Minibinder substitutions against a GYD domain-containing protein

The starting design is an 85-residue, three-helix minibinder that lies against a largely helical face of its target, a GYD domain-containing protein from the Terrabacteria group.

Target sequence: MPIYLMLTTLTGKGVQTLKSNPGRLREVNRDVEELGAHVLHQWASLGAYDFVNVVEAPDDLTIARVSVALGARGSAKIESLPLVEVDALLQSLEG

Starting design: SDEELAAEYAGDEPDDDLEADVRLNIRIIRQNIADSRRKLAATGGSGPEGRKYARLLRRLRRNLRKSRRRLRAVRRANEAARAAQ

Predicted complex (target, then binder):
């Protein structure tokens, strides 16, 4: 199943929501699972992004729908990168 | 249970943003179901791709039921919070 890197930056609203109700992150994770994606790894990060997730999903459209659902709240901006295993890429070039 | 889930959302203030978020989830899951049904039909309902979409549809239908339970629980908690104000 395809793997994606999801990079999240909280908006000012998102920071306030997390500060006043930290349990809201649990609800976000439920939303992602219910929308058909599965979080394999999750980190809070330092620097340009606030959360980093490695996510499994059946296709790009599923990831796009997750991103719309989360972004529509005004709490976060999400950048998603499809990932390809390096060994698979190398094998395809060695043909 | 529905009762355990409703207790999870009990609070002093209604959370209209959470309620709207769960409603949006339900809309998106229904769209995913519709798209997956079309993809399953395009495979003829068989083979590796047919089995993939059949499994996905079962998962999406289960998730729709879970999201509908969440919505009922959140709505009940919000109604109770408004009544207490």
């Amino acid at each position: 199943m395809p793997i994606y890197l999801m990079l999240t930056t909280l908006t000012g609203k998102g920071v306030q929501t997390l500060k006043s109700n930290p349990g809201r992150l649990r609800e976000v994770n439920r939303d992602v699972e219910e929308l058909g994606a599965h979080v394999l790894h999750q980190w809070a990060s330092l620097g340009a992004y606030d959360f980093v997730n490695v996510v499994e999903a059946p296709d790009d459209l599923t990831i796009a729908r997750v991103s719309v659902a989360l972004g529509a709240r005004g709490s976060a901006k999400i950048e998603s990168l499809p990932l390809v295993e390096v060994d698979a890429l190398l094998q395809s070039l060695e043909g | 249970s529905d009762e355990e889930l409703a207790a999870e959302y009990a609070g002093d203030e209604p959370d209209d943003d959470l309620e709207a978020d769960v409603r949006l989830n339900i809309r998106i899951i229904r769209q995913n179901i519709a798209d997956s049904r079309r993809k399953l039909a395009a495979t003829g309902g068989s083979g590796p791709e047919g089995r993939k979409y059949a499994r996905l549809l079962r998962r999406l239908r289960r998730n729709l039921r879970k999201s509908r339970r969440r919505l009922r629980a959140v709505r009940r908690a919000n109604e109770a919070a408004r009544a207490a104000q």

Binder helix 2 runs through the middle of the site, where its Leu24, Ile28 and Ile29 cover a nonpolar patch around the target's Leu35 and Ala69. Charged and polar contacts surround this patch. The binder's Glu8, Asp15, Asp21 and Asp35 pair with the target's Arg24, Arg30, Arg65 and Arg73. The target's acidic Glu27, Asp31 and Glu34 are met by the binder's Tyr9, Asn25, Asn63, Ser67 and Arg70.

All structures here, and all verdicts on whether binding goes up, down or neither, come from computation rather than measurement. Each variant is built on the running best and compared with it. Substitutions always refer to the binder.

1. N32S+A80R. Asn32, on helix 2, hydrogen-bonds to the target's Arg65 and rests against it, while Ala80, late in helix 3, makes no lasting contact. Predicted affinity rises, and the variant becomes the running best. Ser32 keeps both interactions with a shorter side chain, and Arg80 stays clear of the target. Elsewhere, the binder's Leu18 picks up the target's Arg24, and the binder's Asn25 trades a hydrogen bond with the side chain of target Asp31 for one with its backbone. A hydroxyl appears sufficient beside Arg65, but the gain cannot be assigned to either substitution.

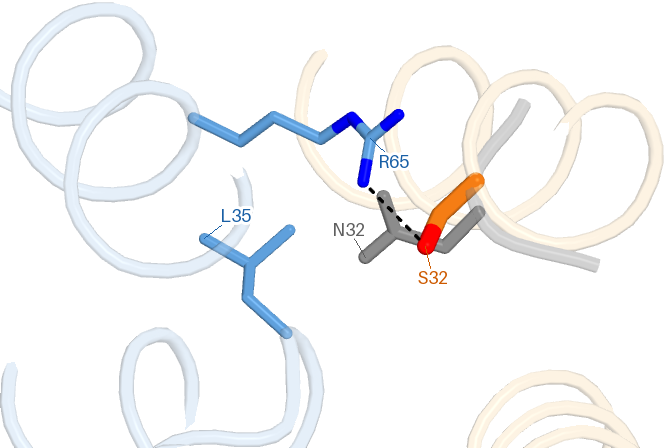
N32S beside the target's Leu35 and Arg65, with the old side chain in gray, the new one in orange and target residues in blue. Each close-up shows one of several predicted models, with close polar atoms joined by dashes; the text follows the consensus of the predictions, so the two can differ.

2. Y9N. Tyr9, on helix 1, lies against the target's Glu27 and hydrogen-bonds to both Glu27 and Arg30. The substitution is expected to reduce affinity sharply. No reliable binding pose emerges, so there are no new contacts to read. Asparagine can form hydrogen bonds, but it probably lacks the reach and the flat packing surface of the tyrosine ring.

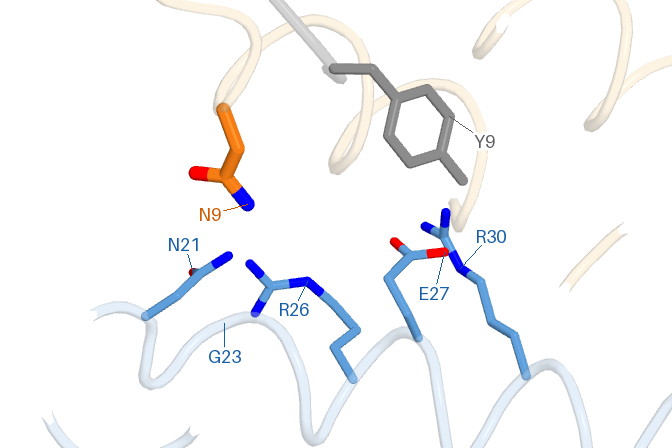
Y9N, laid onto the earlier design's pose, near the target's Arg26, Glu27 and Arg30.

3. Y9Q+N25I. Tyr9 bridges the target's Glu27 and Arg30, and Asn25, on helix 2, touches the target's Asp31 and Leu35 and hydrogen-bonds to the Asp31 backbone. Predicted affinity falls steeply, and the complex cannot be modelled with confidence. Glutamine is longer than asparagine but still has no ring, and isoleucine puts a side chain that cannot hydrogen-bond next to a carboxylate. Either could be responsible.

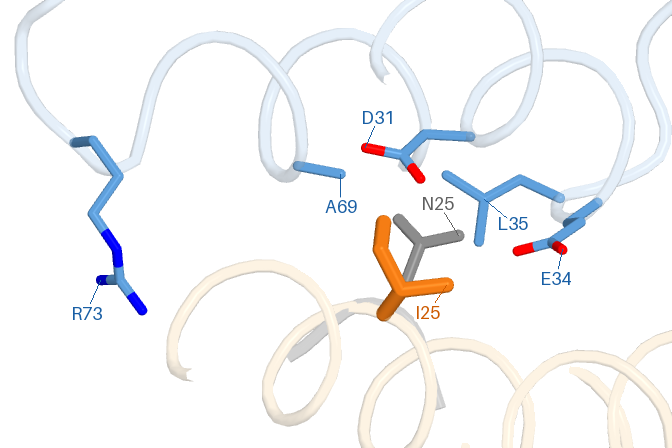
N25I among the target's Asp31, Glu34, Leu35, Ala69 and Arg73.

4. I29L. Ile29, on helix 2, sits against the target's Glu34 and Leu35. This swap is expected to reduce affinity. Leu29 still reaches Leu35 but loses Glu34. The two side chains are the same size, so shape is the likely cause: isoleucine branches nearer the backbone and seems to fill this spot more fully.

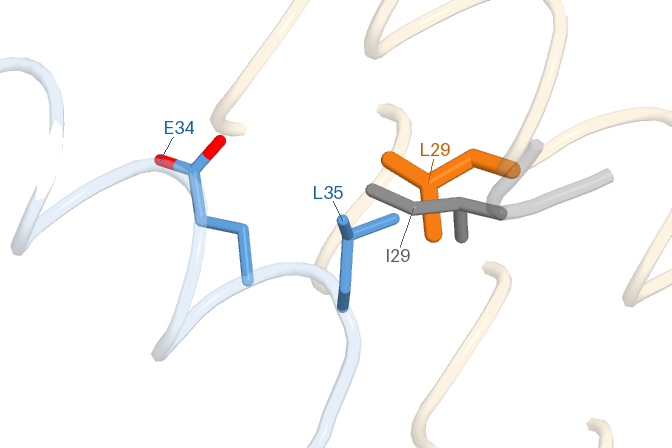
I29L next to the target's Glu34 and Leu35.

5. Y9W+S67E. Tyr9 contacts the target's Glu27 and Arg30, and Ser67, on helix 3, hydrogen-bonds to the target's Glu34. The pair brings a large drop in predicted affinity, with no dependable pose. Tryptophan is aromatic but bulkier and without the hydroxyl, while Glu67 would place a negative charge beside Glu34. Both are plausible liabilities, and this variant does not separate them.

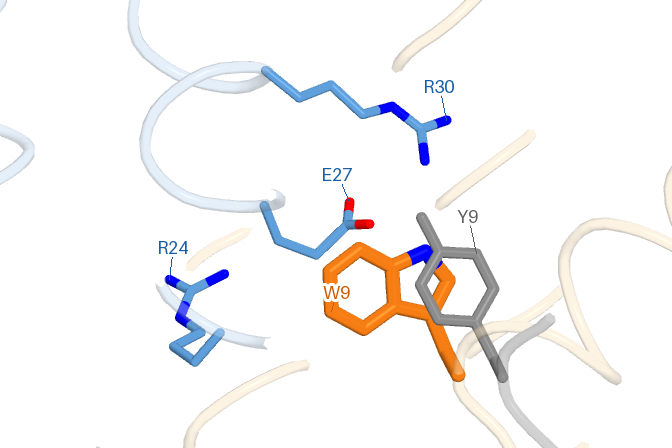
Y9W near the target's Arg24, Glu27 and Arg30.

6. D15E+D21E. Asp15, in the loop after helix 1, forms a salt bridge with the target's Arg24. Asp21, on helix 2, lies against the target's Arg73 and pairs with its charge. Predicted affinity falls far below that of the running best, and the binder's placement becomes uncertain. Both charges are preserved, which suggests that one extra methylene, at one or both positions, is enough to misplace a carboxylate.

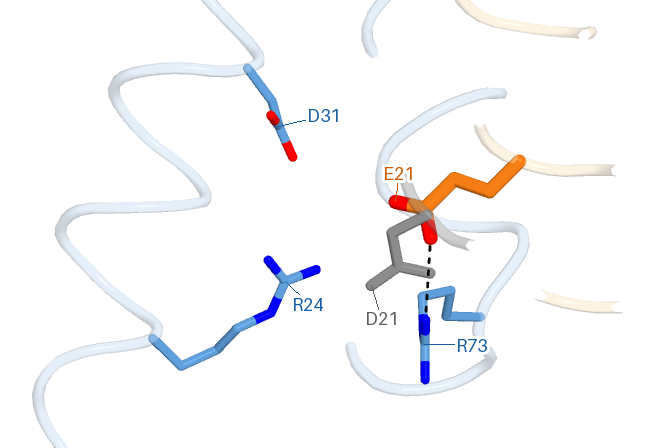
D21E with the target's Arg24, Asp31 and Arg73.

7. K52W. Lys52, on helix 3, only grazes the target's Pro58. Tryptophan here is expected to reduce affinity greatly, and no trustworthy pose is found. So slight an original contact does not explain the result. The rigid ring may crowd the target's loop, or the lost positive charge may matter near the target's Asp59.

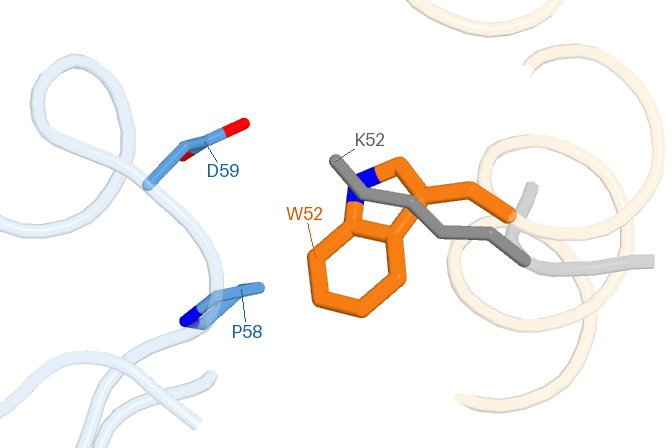
K52W beside the target's Pro58 and Asp59.

8. D21Y. Asp21 packs against the target's Arg73 and forms a salt bridge with it. Again predicted affinity falls heavily, leaving no convincing model of the complex. Tyrosine removes a negative charge between the target's Arg24 and Arg73 and adds considerable bulk. Together with variant 6, this suggests that the site prefers a short acidic side chain.

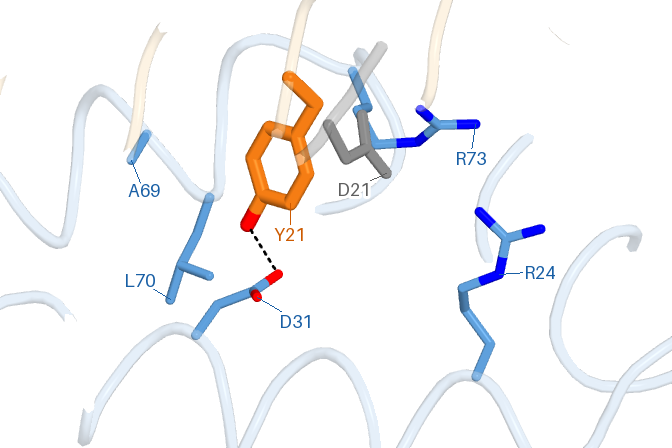
D21Y among the target's Arg24, Asp31, Ala69, Leu70 and Arg73.

9. K39R+N63G. Lys39, on helix 2, brushes the target's Leu61. Asn63, on helix 3, rests on the target's Glu34 and hydrogen-bonds to the backbone of Glu33 and Glu34. The combination is expected to enhance affinity, and both substitutions are carried forward. Arg39 remains marginal and Gly63 hardly meets Glu34, while the binder's Asp21 loses its salt bridge to target Arg73. Helix 3, however, gains contacts: Lys52 with the target's Pro58, and Arg55 and Arg59 with the target's Met1. Removing the side chain at 63 may let the helix settle closer, though neither substitution is tested alone.

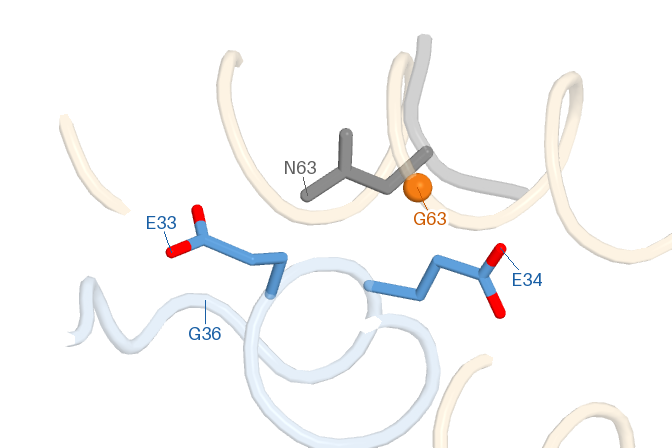
N63G next to the target's Glu33, Glu34 and Gly36.

10. S36A+L56H. Ser36, on helix 2, lightly touches the target's Arg65, and Leu56, on helix 3, packs against the target's Pro58. Predicted affinity falls. Ala36 has no persistent contact, whereas His56 touches the target's Gly36, Pro58 and Thr62 and hydrogen-bonds to Thr62 and the Gly36 backbone. Farther away, the binder's Asp35 ends up near the target's like-charged Asp59, and the binder's Leu18 and Asn25 lose packing on target Glu27 and Asp31. These costs may outweigh the new bonds.

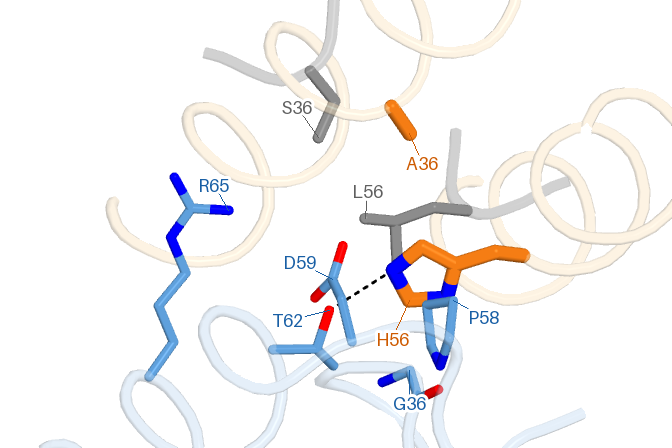
L56H and S36A with the target's Gly36, Pro58, Asp59, Thr62 and Arg65.

11. L56H. Leu56, which contacts the target's Pro58, is now replaced by itself. This too is expected to reduce affinity, so S36A is not needed for a loss. His56 touches the same three target residues and hydrogen-bonds to Thr62. Binder Asp35 again approaches target Asp59, and binder Leu18 leaves target Arg24 and Glu27. Although the Asp21 salt bridge to target Arg73 returns, histidine may be gaining local contacts at the expense of the wider fit.

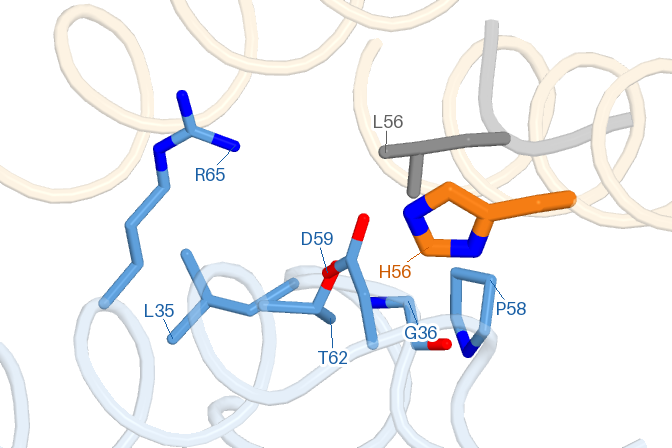
L56H among the target's Leu35, Gly36, Pro58, Asp59, Thr62 and Arg65.

12. L56H+V74I. Leu56 lies on the target's Pro58, and Val74, on helix 3, has no regular partner on the target. Predicted affinity is essentially unchanged, and the running best stays as it is. His56 makes the same contacts as in variant 11, and Ile74 remains off the interface. V74I therefore seems to offset the cost of histidine. The contacts do not explain how, although binder Leu18 does keep its hold on target Glu27 this time.

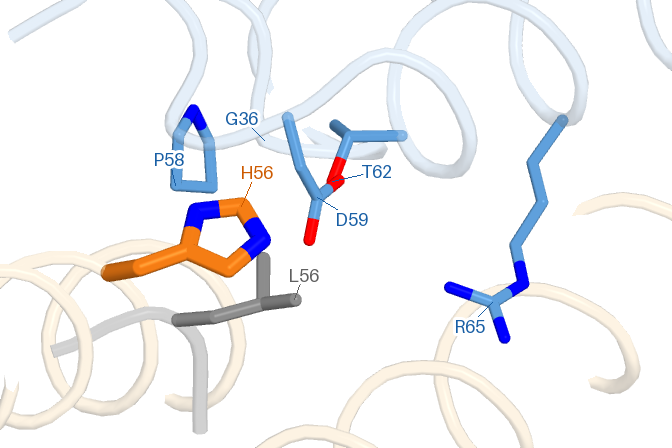
L56H near the target's Gly36, Pro58, Asp59, Thr62 and Arg65.

13. V22L. Val22, on helix 2, makes no consistent contact with the target. With leucine, predicted affinity rises, giving a new running best. Leu22 only just reaches the target's Asp31, but the polar contacts around it change. The binder's Asp21 regains its salt bridge to target Arg73, Asn25 bonds to the side chain of target Asp31 instead of its backbone, and Arg70 adds a hydrogen bond to the backbone of target Glu27. The benefit is probably indirect, since leucine suits a helix better than valine and may help position its neighbours.

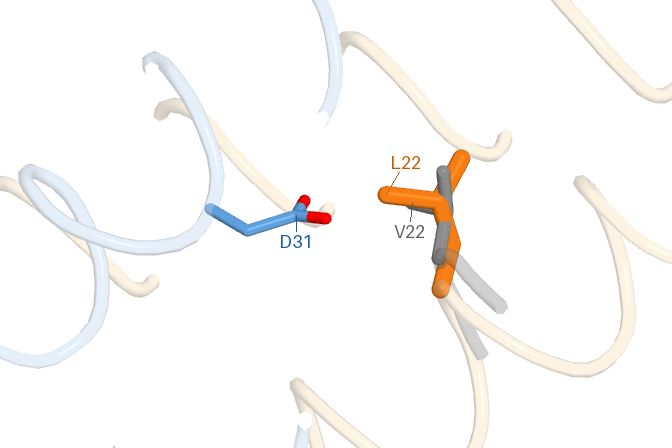
V22L beside the target's Asp31.

14. D12P. Asp12 sits in the loop after helix 1, without a stable target contact. The substitution is expected to leave affinity about the same and is not kept. Pro12 does not engage the target either. The loop apparently tolerates both a stiffer backbone and the loss of this charge.

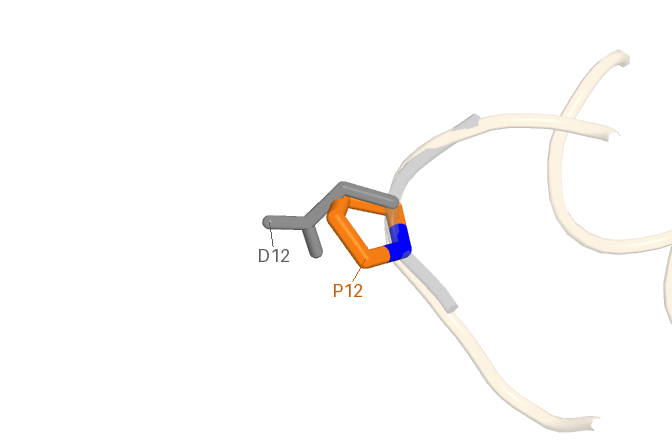
D12P, with no target residue close enough to be drawn.

15. S32N+D35S. Both positions, on helix 2, hold the target's Arg65: Ser32 by a hydrogen bond and packing, Asp35 by a salt bridge. The variant is expected to reduce affinity substantially. Asn32, Ser35 and the binder's Gln31 all hydrogen-bond to Arg65, and Asn32 also reaches the target's Thr62 and Leu35 backbone. Yet the pose shifts, and helix 1 loses the Glu8 salt bridge to target Arg30 and the Tyr9 hydrogen bond to target Glu27. Asn32 is compatible with the starting pose, so the missing charge at 35 is the likelier cause, though it is not isolated.

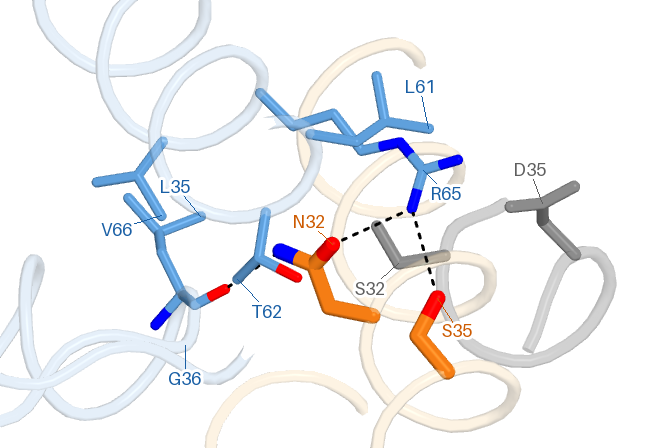
S32N and D35S with the target's Leu35, Leu61, Thr62 and Arg65.

16. R70K. Arg70, on helix 3, forms salt bridges with the target's Glu27, Asp31 and Glu34 and hydrogen-bonds to the Glu27 backbone. It also packs against Glu34 and the like-charged target Arg30. Predicted affinity falls drastically, and no pose is well supported. Lysine keeps the charge, but its single amino group probably cannot span three carboxylates as the broad guanidinium group does.

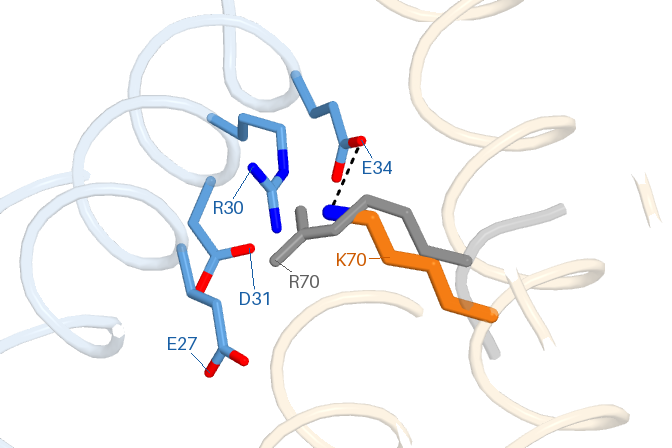
R70K among the target's Glu27, Arg30, Asp31 and Glu34.

The overall best design is variant 13, which carries V22L, N32S, K39R, N63G and A80R. Its interface is modelled with confidence, and its predicted affinity is far above that of the starting design.

Final design: SDEELAAEYAGDEPDDDLEADLRLNIRIIRQSIADSRRRLAATGGSGPEGRKYARLLRRLRRGLRKSRRRLRAVRRANERARAAQ

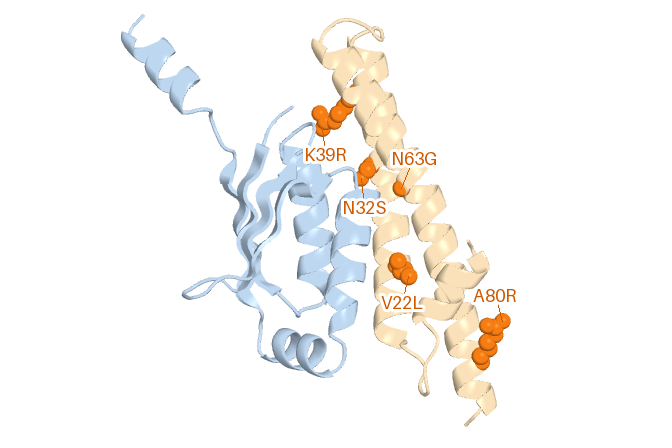
The whole final complex, with the target in pale blue, the binder in pale orange and the side chains that differ from the start as orange spheres.

Against this target, the predictions favor a compact nonpolar center ringed by precisely fitted polar groups. The binder's Ile28 and Ile29 cover the target's Leu35, with isoleucine preferred to leucine at 29. The target's acidic cluster of Glu27, Asp31 and Glu34 calls for arginine at binder position 70, supported by hydrogen bonds from Tyr9, Asn25 and Ser67. The target's Arg24, Arg73 and Arg65 are best met by the aspartates at 15, 21 and 35, with a small polar residue at 32, although the evidence for 15, 25, 35 and 67 comes only from paired substitutions. Along helix 3, the favored arrangement has Lys52 and Leu56 on the target's Pro58, Arg55 and Arg59 on its Met1, and glycine at 63. Leucine at 22 is favored despite scarcely touching the target.

The predictions argue against replacing Tyr9, putting bulky aromatics at 21 or 52, and assuming that a side chain of the same charge or size will serve equally well. They also give no consistent reward for extra hydrogen bonds that come with a disturbed fit elsewhere.